# A minibinder against a Streptomyces sigma-70 region 4 domain

A glycine wedged between two arginines marks one edge of this site, at the end of a helix in an RNA polymerase sigma-70 region 4 domain-containing protein from Streptomyces. Next to it lies a largely hydrophobic helical surface, against which the 94-residue minibinder was modelled.

Target: MTETVTERQASMLLMRGRGCTHDEIGEAHGVTGSRVAQLLSTARKALGARDVTHALAILILADPRALEFLRREIEIPDQAREALRDLA

Starting binder: PTVFERLARAAREAGSAEEGAREMLAIAEEAIAEADDPDSPEVRRLDGIVMHAGVVLGLAELAEDESLSEEQRRQAQVAAEQLLEFLEEFSERQ

Computed backbone of the complex, before any changes:
Amino acid sequence: MTETVTERQASMLLMRGRGCTHDEIGEAHGVTGSRVAQLLSTARKALGARDVTHALAILILADPRALEFLRREIEIPDQAREALRDLA
Amino acid sequence: PTVFERLARAAREAGSAEEGAREMLAIAEEAIAEADDPDSPEVRRLDGIVMHAGVVLGLAELAEDESLSEEQRRQAQVAAEQLLEFLEEFSERQ
């Protein structure tokens, strides 16, 4: 089922698109930042994209709600940073 | 003018979504490279603009991709324009 694999990969791509670092994505998903980099590369290749922004453009075309997610996250970038700092 | 005023003007005055995004990338990347504090909220906002401008360019490329249907190309163009408009509005608020 492409939906299950796509949802996890899509979540990581969308977090990267909102400005989260690999380490921040890793914290949210319980993996290392190095592992996130590997998973993002796999998702990019699965979408046939040359880089992350190309992958995000393809994702937006497939699911218009992804565009709204990106607009919302850029508007409140400090909330993600504050939440991650509180984990220490 | 401030870096965000320059960014808003680039988006507003562009003749196309692609042109606006390329100019915003150039402005934002220069400002990031010159920043004293790479962890500042300002740099974080600039990083977000760089990422989103890159997505605009990806959508503009899809809008010209002959392997896509005419409807898909049109949707990509609309999305590129909508995202650039958002970037202009975001930059104006800064």

Nothing was measured in a lab, and every structure and outcome here came from computational prediction.

The binder's helix 3 ran from the target's R16 and G17 across T53, L56, A57 and I60, with salt bridges to the target's E24 and R50. Its helix 4 covered the target's L61, L67, R71 and I74. Each trial made one or more swaps in the template, meaning the best design up to that point. Swapped residues are always the binder's, and the residues they touch are the target's.

## The target's L61 and the site's edge

Trial 1 made A76S in helix 4, where the alanine rested on L61. The swap likely made the binder looser than the template. No reliable pose emerged, so a cost from placing a hydroxyl beside a leucine in this starting design is only a guess.

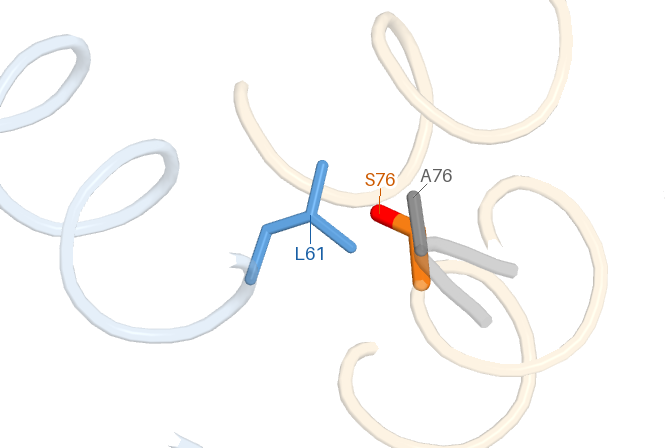
A76S beside target L61, with the old side chain gray, the new one orange and target residues blue. In every panel, a dashed line is a polar contact in that particular model; the discussion ignores those that don't recur across predictions.

Trial 2 made H52R in helix 3. The histidine hydrogen-bonded to the backbone of L70 and lay against L70 and I74. As I read the prediction, this was a large gain for binding, and it became the template. The arginine hydrogen-bonded to the backbones of G17, R18 and L70 and packed against R18 and I74, while the binder's M51 picked up T53 and its V55 picked up L70. Its reach and multiple donors probably let it bridge separate stretches of target backbone, outweighing the like charge of R18.

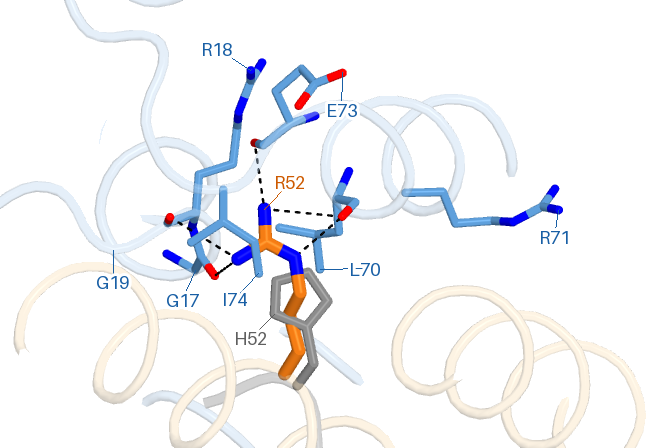
H52R with target G17, R18, L70 and I74.

Trial 3 made R45K, at a helix 3 arginine that only grazed I74. The predicted result was essentially unaltered binding, and the template stayed. The lysine made no lasting contact, as one might expect for a charge-preserving swap at the periphery.

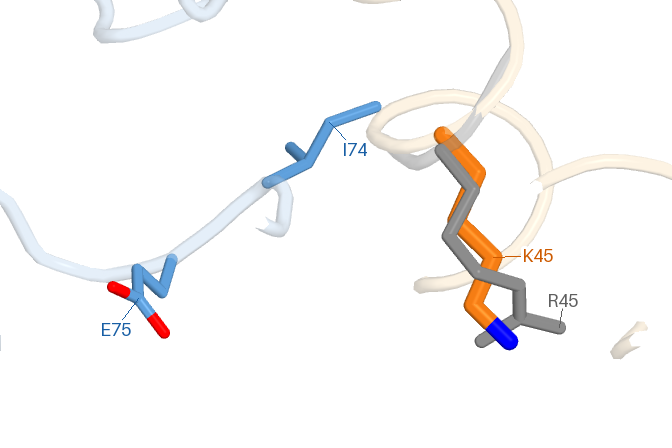
R45K near target I74 and E75.

## Along the binder's helices 3 and 4

Trial 4 combined M51Y+G54S+A79M. M51 lay on R16, G17 and T53, G54 just reached T53, and A79 brushed I60 and L67. Afterwards the binder was predicted to hold the target far more loosely than the template did. Y51 kept the methionine's partners, S54 met T53, and M79 spread over I60, L61, P64 and L67, but the binder's L59 lost I60. The added bulk may have crowded a close fit, though no single swap can be blamed.

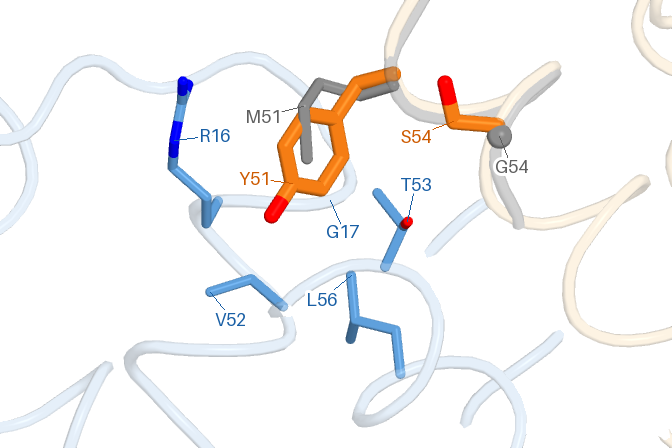
M51Y and G54S with target R16, G17 and T53.

Trial 5 combined R52Q+L62N+L68D. R52 held its backbone hydrogen bonds, L62 sat on A57 and I58, and L68, in a loop, skimmed L61. With these introduced, the modelled interaction weakened sharply, and no pose could be trusted. Shortening the arginine and putting polar groups by the hydrophobic patch are both plausible causes.

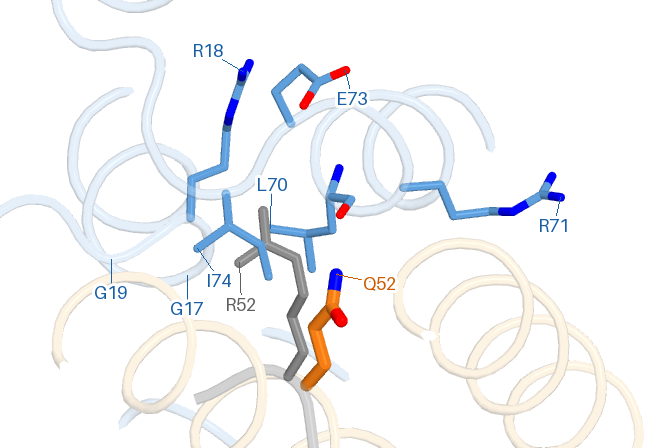
R52Q laid onto the template's pose, with target G17, R18 and L70.

Trial 6 made F86L in helix 4, where the ring lay across R71, R72 and I74. This likely gave a looser binder. The leucine kept only R71. Elsewhere, the binder's R52 lost its bonds to the R18 and L70 backbones, and its V55 left L70. I suspect the broad ring helped seat the neighbouring helix as well as its own.

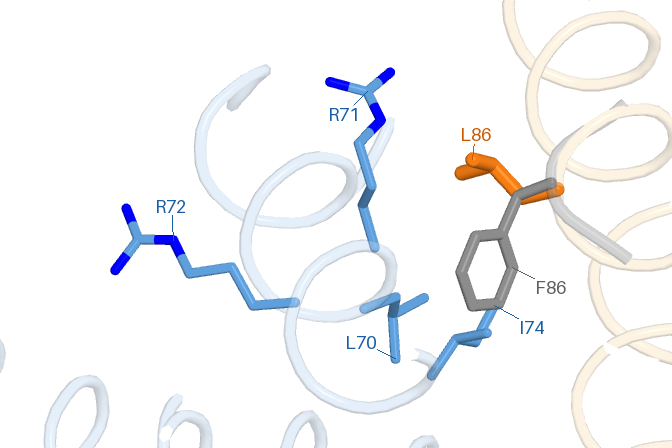
F86L with target R71, R72 and I74.

Trial 7 combined M51E+F86I+F90M. M51 covered R16, G17 and T53, F86 covered R71, R72 and I74, and F90 rested on I74. I read the computed result as a loss for binding. E51 formed a salt bridge with R16 and kept G17 but gave up T53, I86 touched L67 and R71, and M90 stayed on I74. The binder's V55 again lost L70. The new charge pair apparently could not make up for the altered packing.

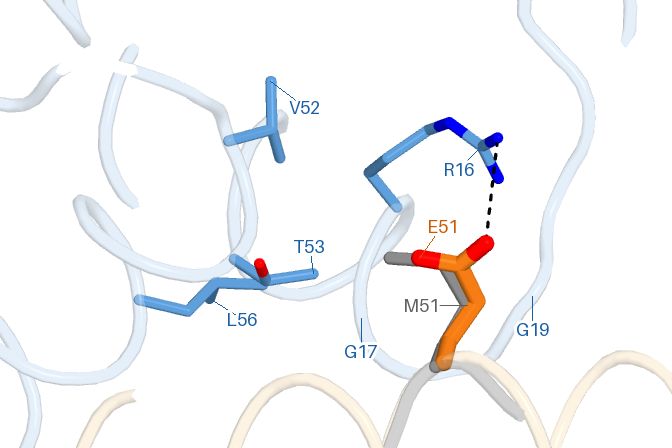
M51E with target R16, G17 and T53.

## Around the target's A57

Trial 8 combined D47Q+L62M+A76S. D47 in helix 3 formed a salt bridge with R16, L62 lay on A57 and I58, and A76 by now only grazed L61. Together they produced tighter predicted binding, and all were carried forward. Q47 had no steady partner, S76 still grazed L61, and M62 reached L61 as well as A57 and I58. A flexible methionine filling out that patch is an attractive explanation, but it was not tested alone. A76S, unfavourable by itself in the starting design, was tolerated in this company.

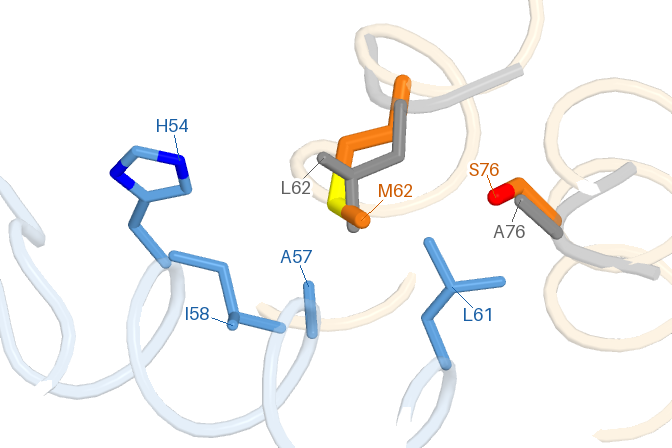
L62M and A76S with target A57, I58 and L61.

Trial 9 made G58S, at a helix 3 glycine in glancing contact with A57. The modelled binder held on about as tightly as the template, which was retained. The serine hydrogen-bonded to the backbone of H54, perhaps gaining no more than it cost to strip water from the hydroxyl.

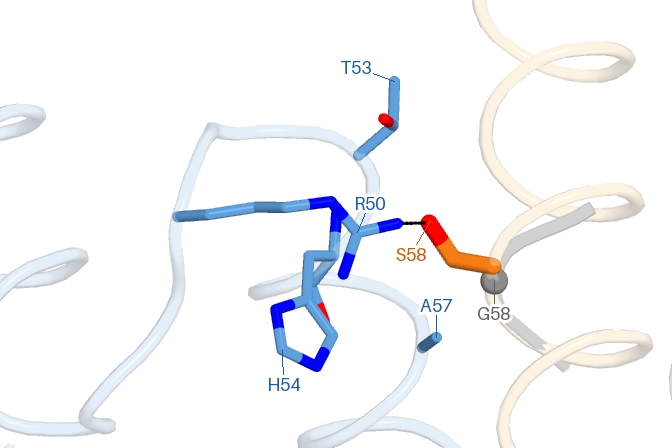
G58S with target T53, H54 and A57.

## The rim near the target's G17 and the binder's periphery

Trial 10 combined A35S+P41E+R52Q. Neither A35, in a loop, nor P41, in helix 3, had a steady partner, while R52 bonded to the R18 and L70 backbones. The predicted interaction weakened greatly. S35 and E41 stayed clear of the target, and Q52 bonded to the G17 and L70 backbones and touched I74. The pose shifted, bringing the binder's F86 and F90 onto I74 but breaking the salt bridge from its R93 to the target's E73. The shorter side chain at 52 is my main suspect, though the other swaps could have affected the fold.

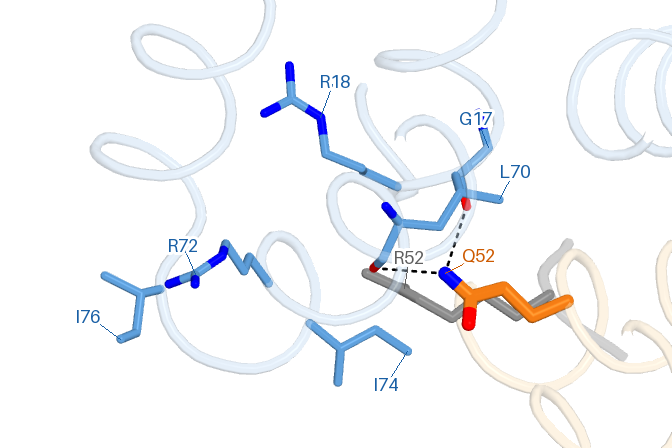
R52Q with target G17, R18, L70 and I74.

Trial 11 made R44F in helix 3. The arginine formed a salt bridge with E24 and a hydrogen bond to the G19 backbone. The swap likely made a far looser binder. The phenylalanine, able to form neither interaction, lay against P77, and the pose shifted, taking the binder's V55 off L70. R44 seems to have been a polar anchor for this end of the helix.

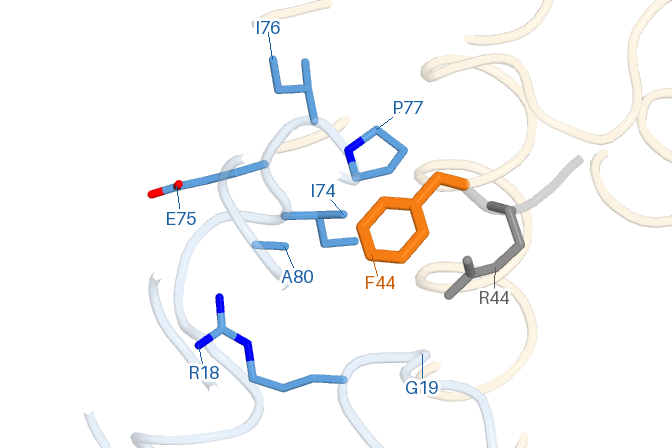
R44F with target G19 and P77.

Trial 12 combined R45A+M51A+Q75D. R45 had no regular partner, M51 lay on R16, G17 and T53, and Q75 in helix 4 brushed L61. I took the prediction as a heavy loss for binding. A45 remained out of contact and D75 still brushed L61, but A51 reached only G17. The binder's V55 lost T53, although its M62 gained H54. A gap left by the methionine could explain this, as could a charge beside L61.

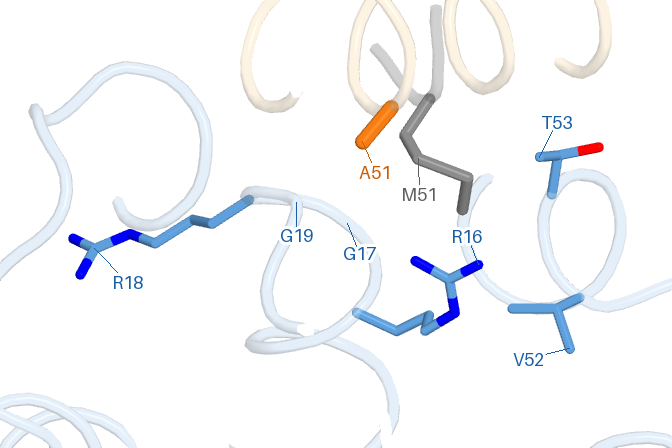
M51A with target R16, G17 and T53.

Trial 13 combined P41I+E42M+S76E. P41 and E42 in helix 3 made no lasting contact, and S76 grazed L61. The result was much weaker computed binding, without a dependable pose. A carboxylate next to L61 or a disturbance near the start of helix 3 might be responsible, but there were no contacts to settle it.

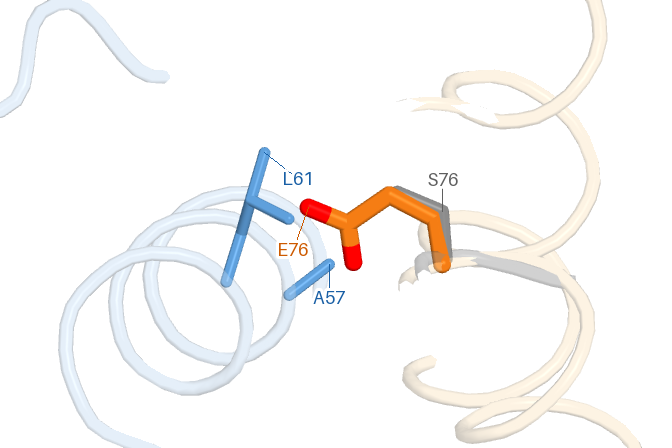
S76E laid onto the template's pose, with target A57 and L61.

Trial 14 combined E42D+R52Y+Q94N. E42 and the C-terminal Q94 had no steady partners, whereas R52 bridged the R18 and L70 backbones. The binder was predicted to hold on far more loosely, and its placement was uncertain. The outer swaps were conservative, so I suspect the tyrosine, whose rigid ring and lone hydroxyl would be a poor substitute for a guanidinium.

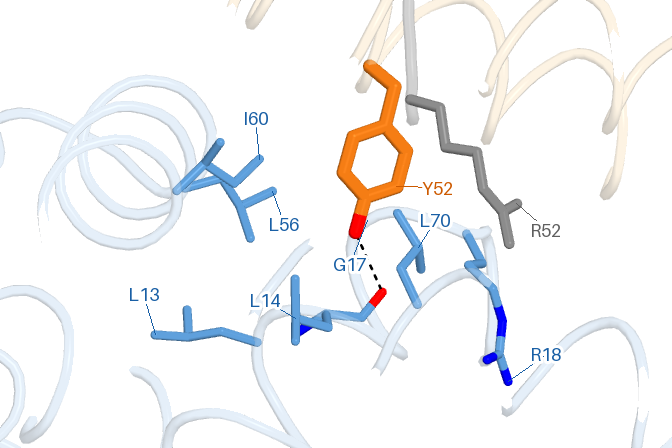
R52Y with target G17, R18 and L70.

Trial 15 combined R45Q+M51Q+R52A. R45 was out of steady contact, M51 covered R16, G17 and T53, and R52 bonded to R18 and L70. With these in place, the modelled interaction weakened severely, leaving no credible pose. Alanine cannot make the arginine's hydrogen bonds, and glutamine is more polar than methionine, so adjacent contacts were probably compromised together.

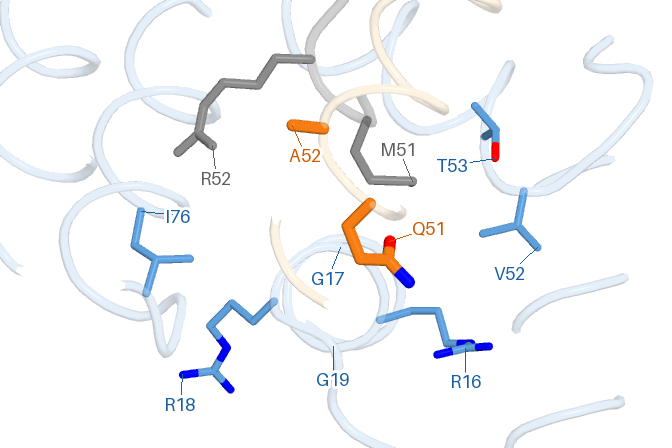
M51Q and R52A with target R16, G17, R18 and T53.

## From the target's T53 to its L70

Trial 16 combined G58S+A60L+A79N. G58 grazed A57, A60 in helix 3 had no steady partner, and A79 brushed I60 and L67. The set likely made a tighter binder and became the template. S58 hydrogen-bonded to T53 as well as the H54 backbone, N79 packed against I60 and L67, and the binder's F90 settled on I74. The new L60 made no lasting target contact. Since G58S alone had changed little, the gain presumably needed one or both of the other swaps, perhaps through a small adjustment in how the helices sat.

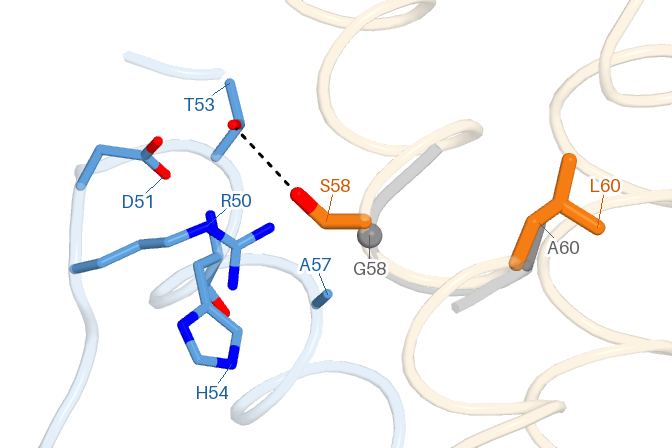
G58S and A60L with target T53, H54 and A57.

Trial 17 combined R52A+S58A+M62R. R52 now had a salt bridge to E73 besides its backbone bonds, S58 bonded to T53 and H54, and M62 lay on A57, I58 and L61. To my eye the prediction was a major loss for binding, with no trustworthy pose. The swaps removed hydrogen-bonding groups and put a charge at a hydrophobic patch, and their effects cannot be separated.

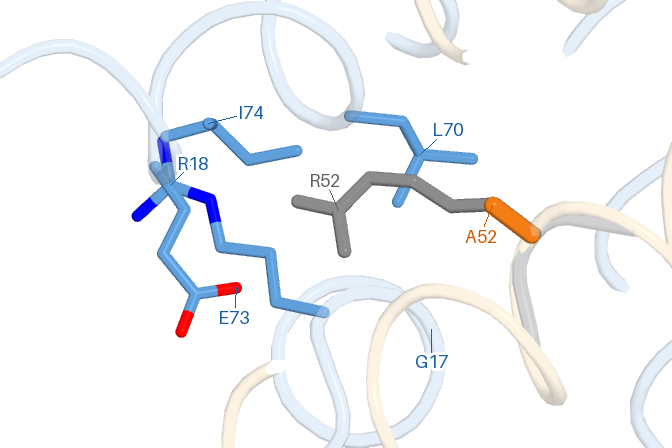
R52A laid onto the template's pose, with target R18, L70 and E73.

Trial 18 combined M51D+R52Q+F86R. M51 lay on R16 and G17, R52 engaged R18, L70, E73 and I74, and F86 covered R71 and I74. They produced far weaker predicted binding. D51 formed a salt bridge with R16, Q52 bonded to the G17 backbone and touched L70 and I74, and R86 lay on R71 and bonded to its backbone. These polar contacts apparently did not repay the lost packing and the arginine's bridge.

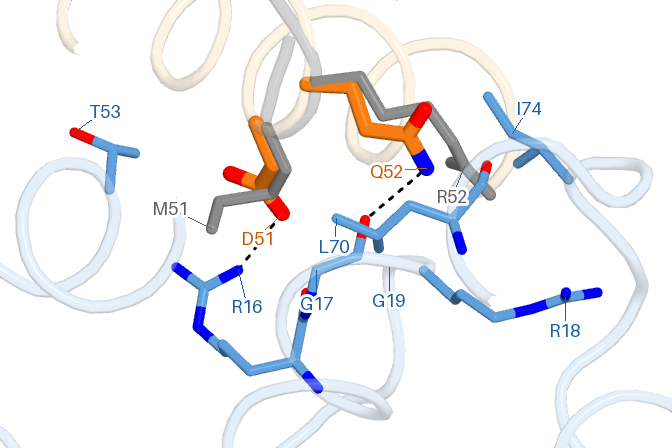
R52Q and M51D with target R16, G17, L70 and I74.

## The assembled interface

The best design came from trial 16 and carried D47Q+H52R+G58S+A60L+L62M+A76S+A79N. It was predicted to bind far better than the start, with a confidently modelled interface.

Final binder: PTVFERLARAAREAGSAEEGAREMLAIAEEAIAEADDPDSPEVRRLQGIVMRAGVVLSLLEMAEDESLSEEQRRQSQVNAEQLLEFLEEFSERQ

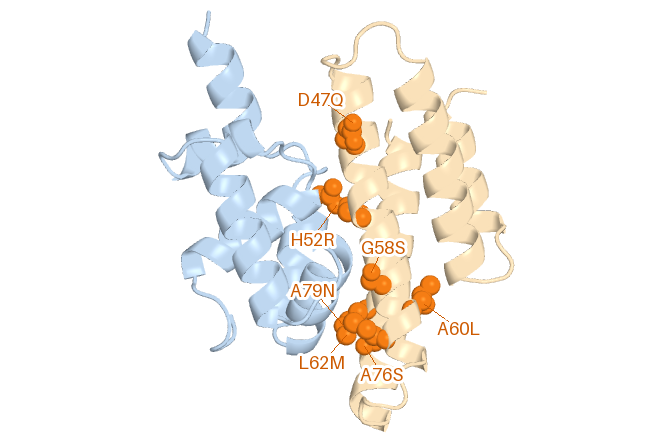
The final complex, with the target pale blue, the binder pale orange and side chains that differ from the start as orange spheres.

The predictions favoured a hydrophobic core held between polar anchors. The clearest preferences, each isolated by a single swap, were arginine at binder position 52 for the target's R18 and L70 backbones, arginine at 44 for its E24, and phenylalanine at 86 over its R71 and I74.

Support elsewhere came from combined swaps. It favoured methionine at binder position 51 against the target's R16 and G17, and at 62 against its A57, I58 and L61. Serine at 58 and asparagine at 79 did well together with leucine at 60. The binder's V55, L59 and L83 supplied further hydrophobic packing and its E61 paired with the target's R50, though none was varied. Its F90 covered the target's I74.

The predictions argued against replacing either arginine anchor or shrinking the ring at 86. Combinations that added bulk at binder positions 51, 54 and 79, put charge near the target's L61, or traded methionine 51 for a salt bridge to the target's R16 also fared poorly.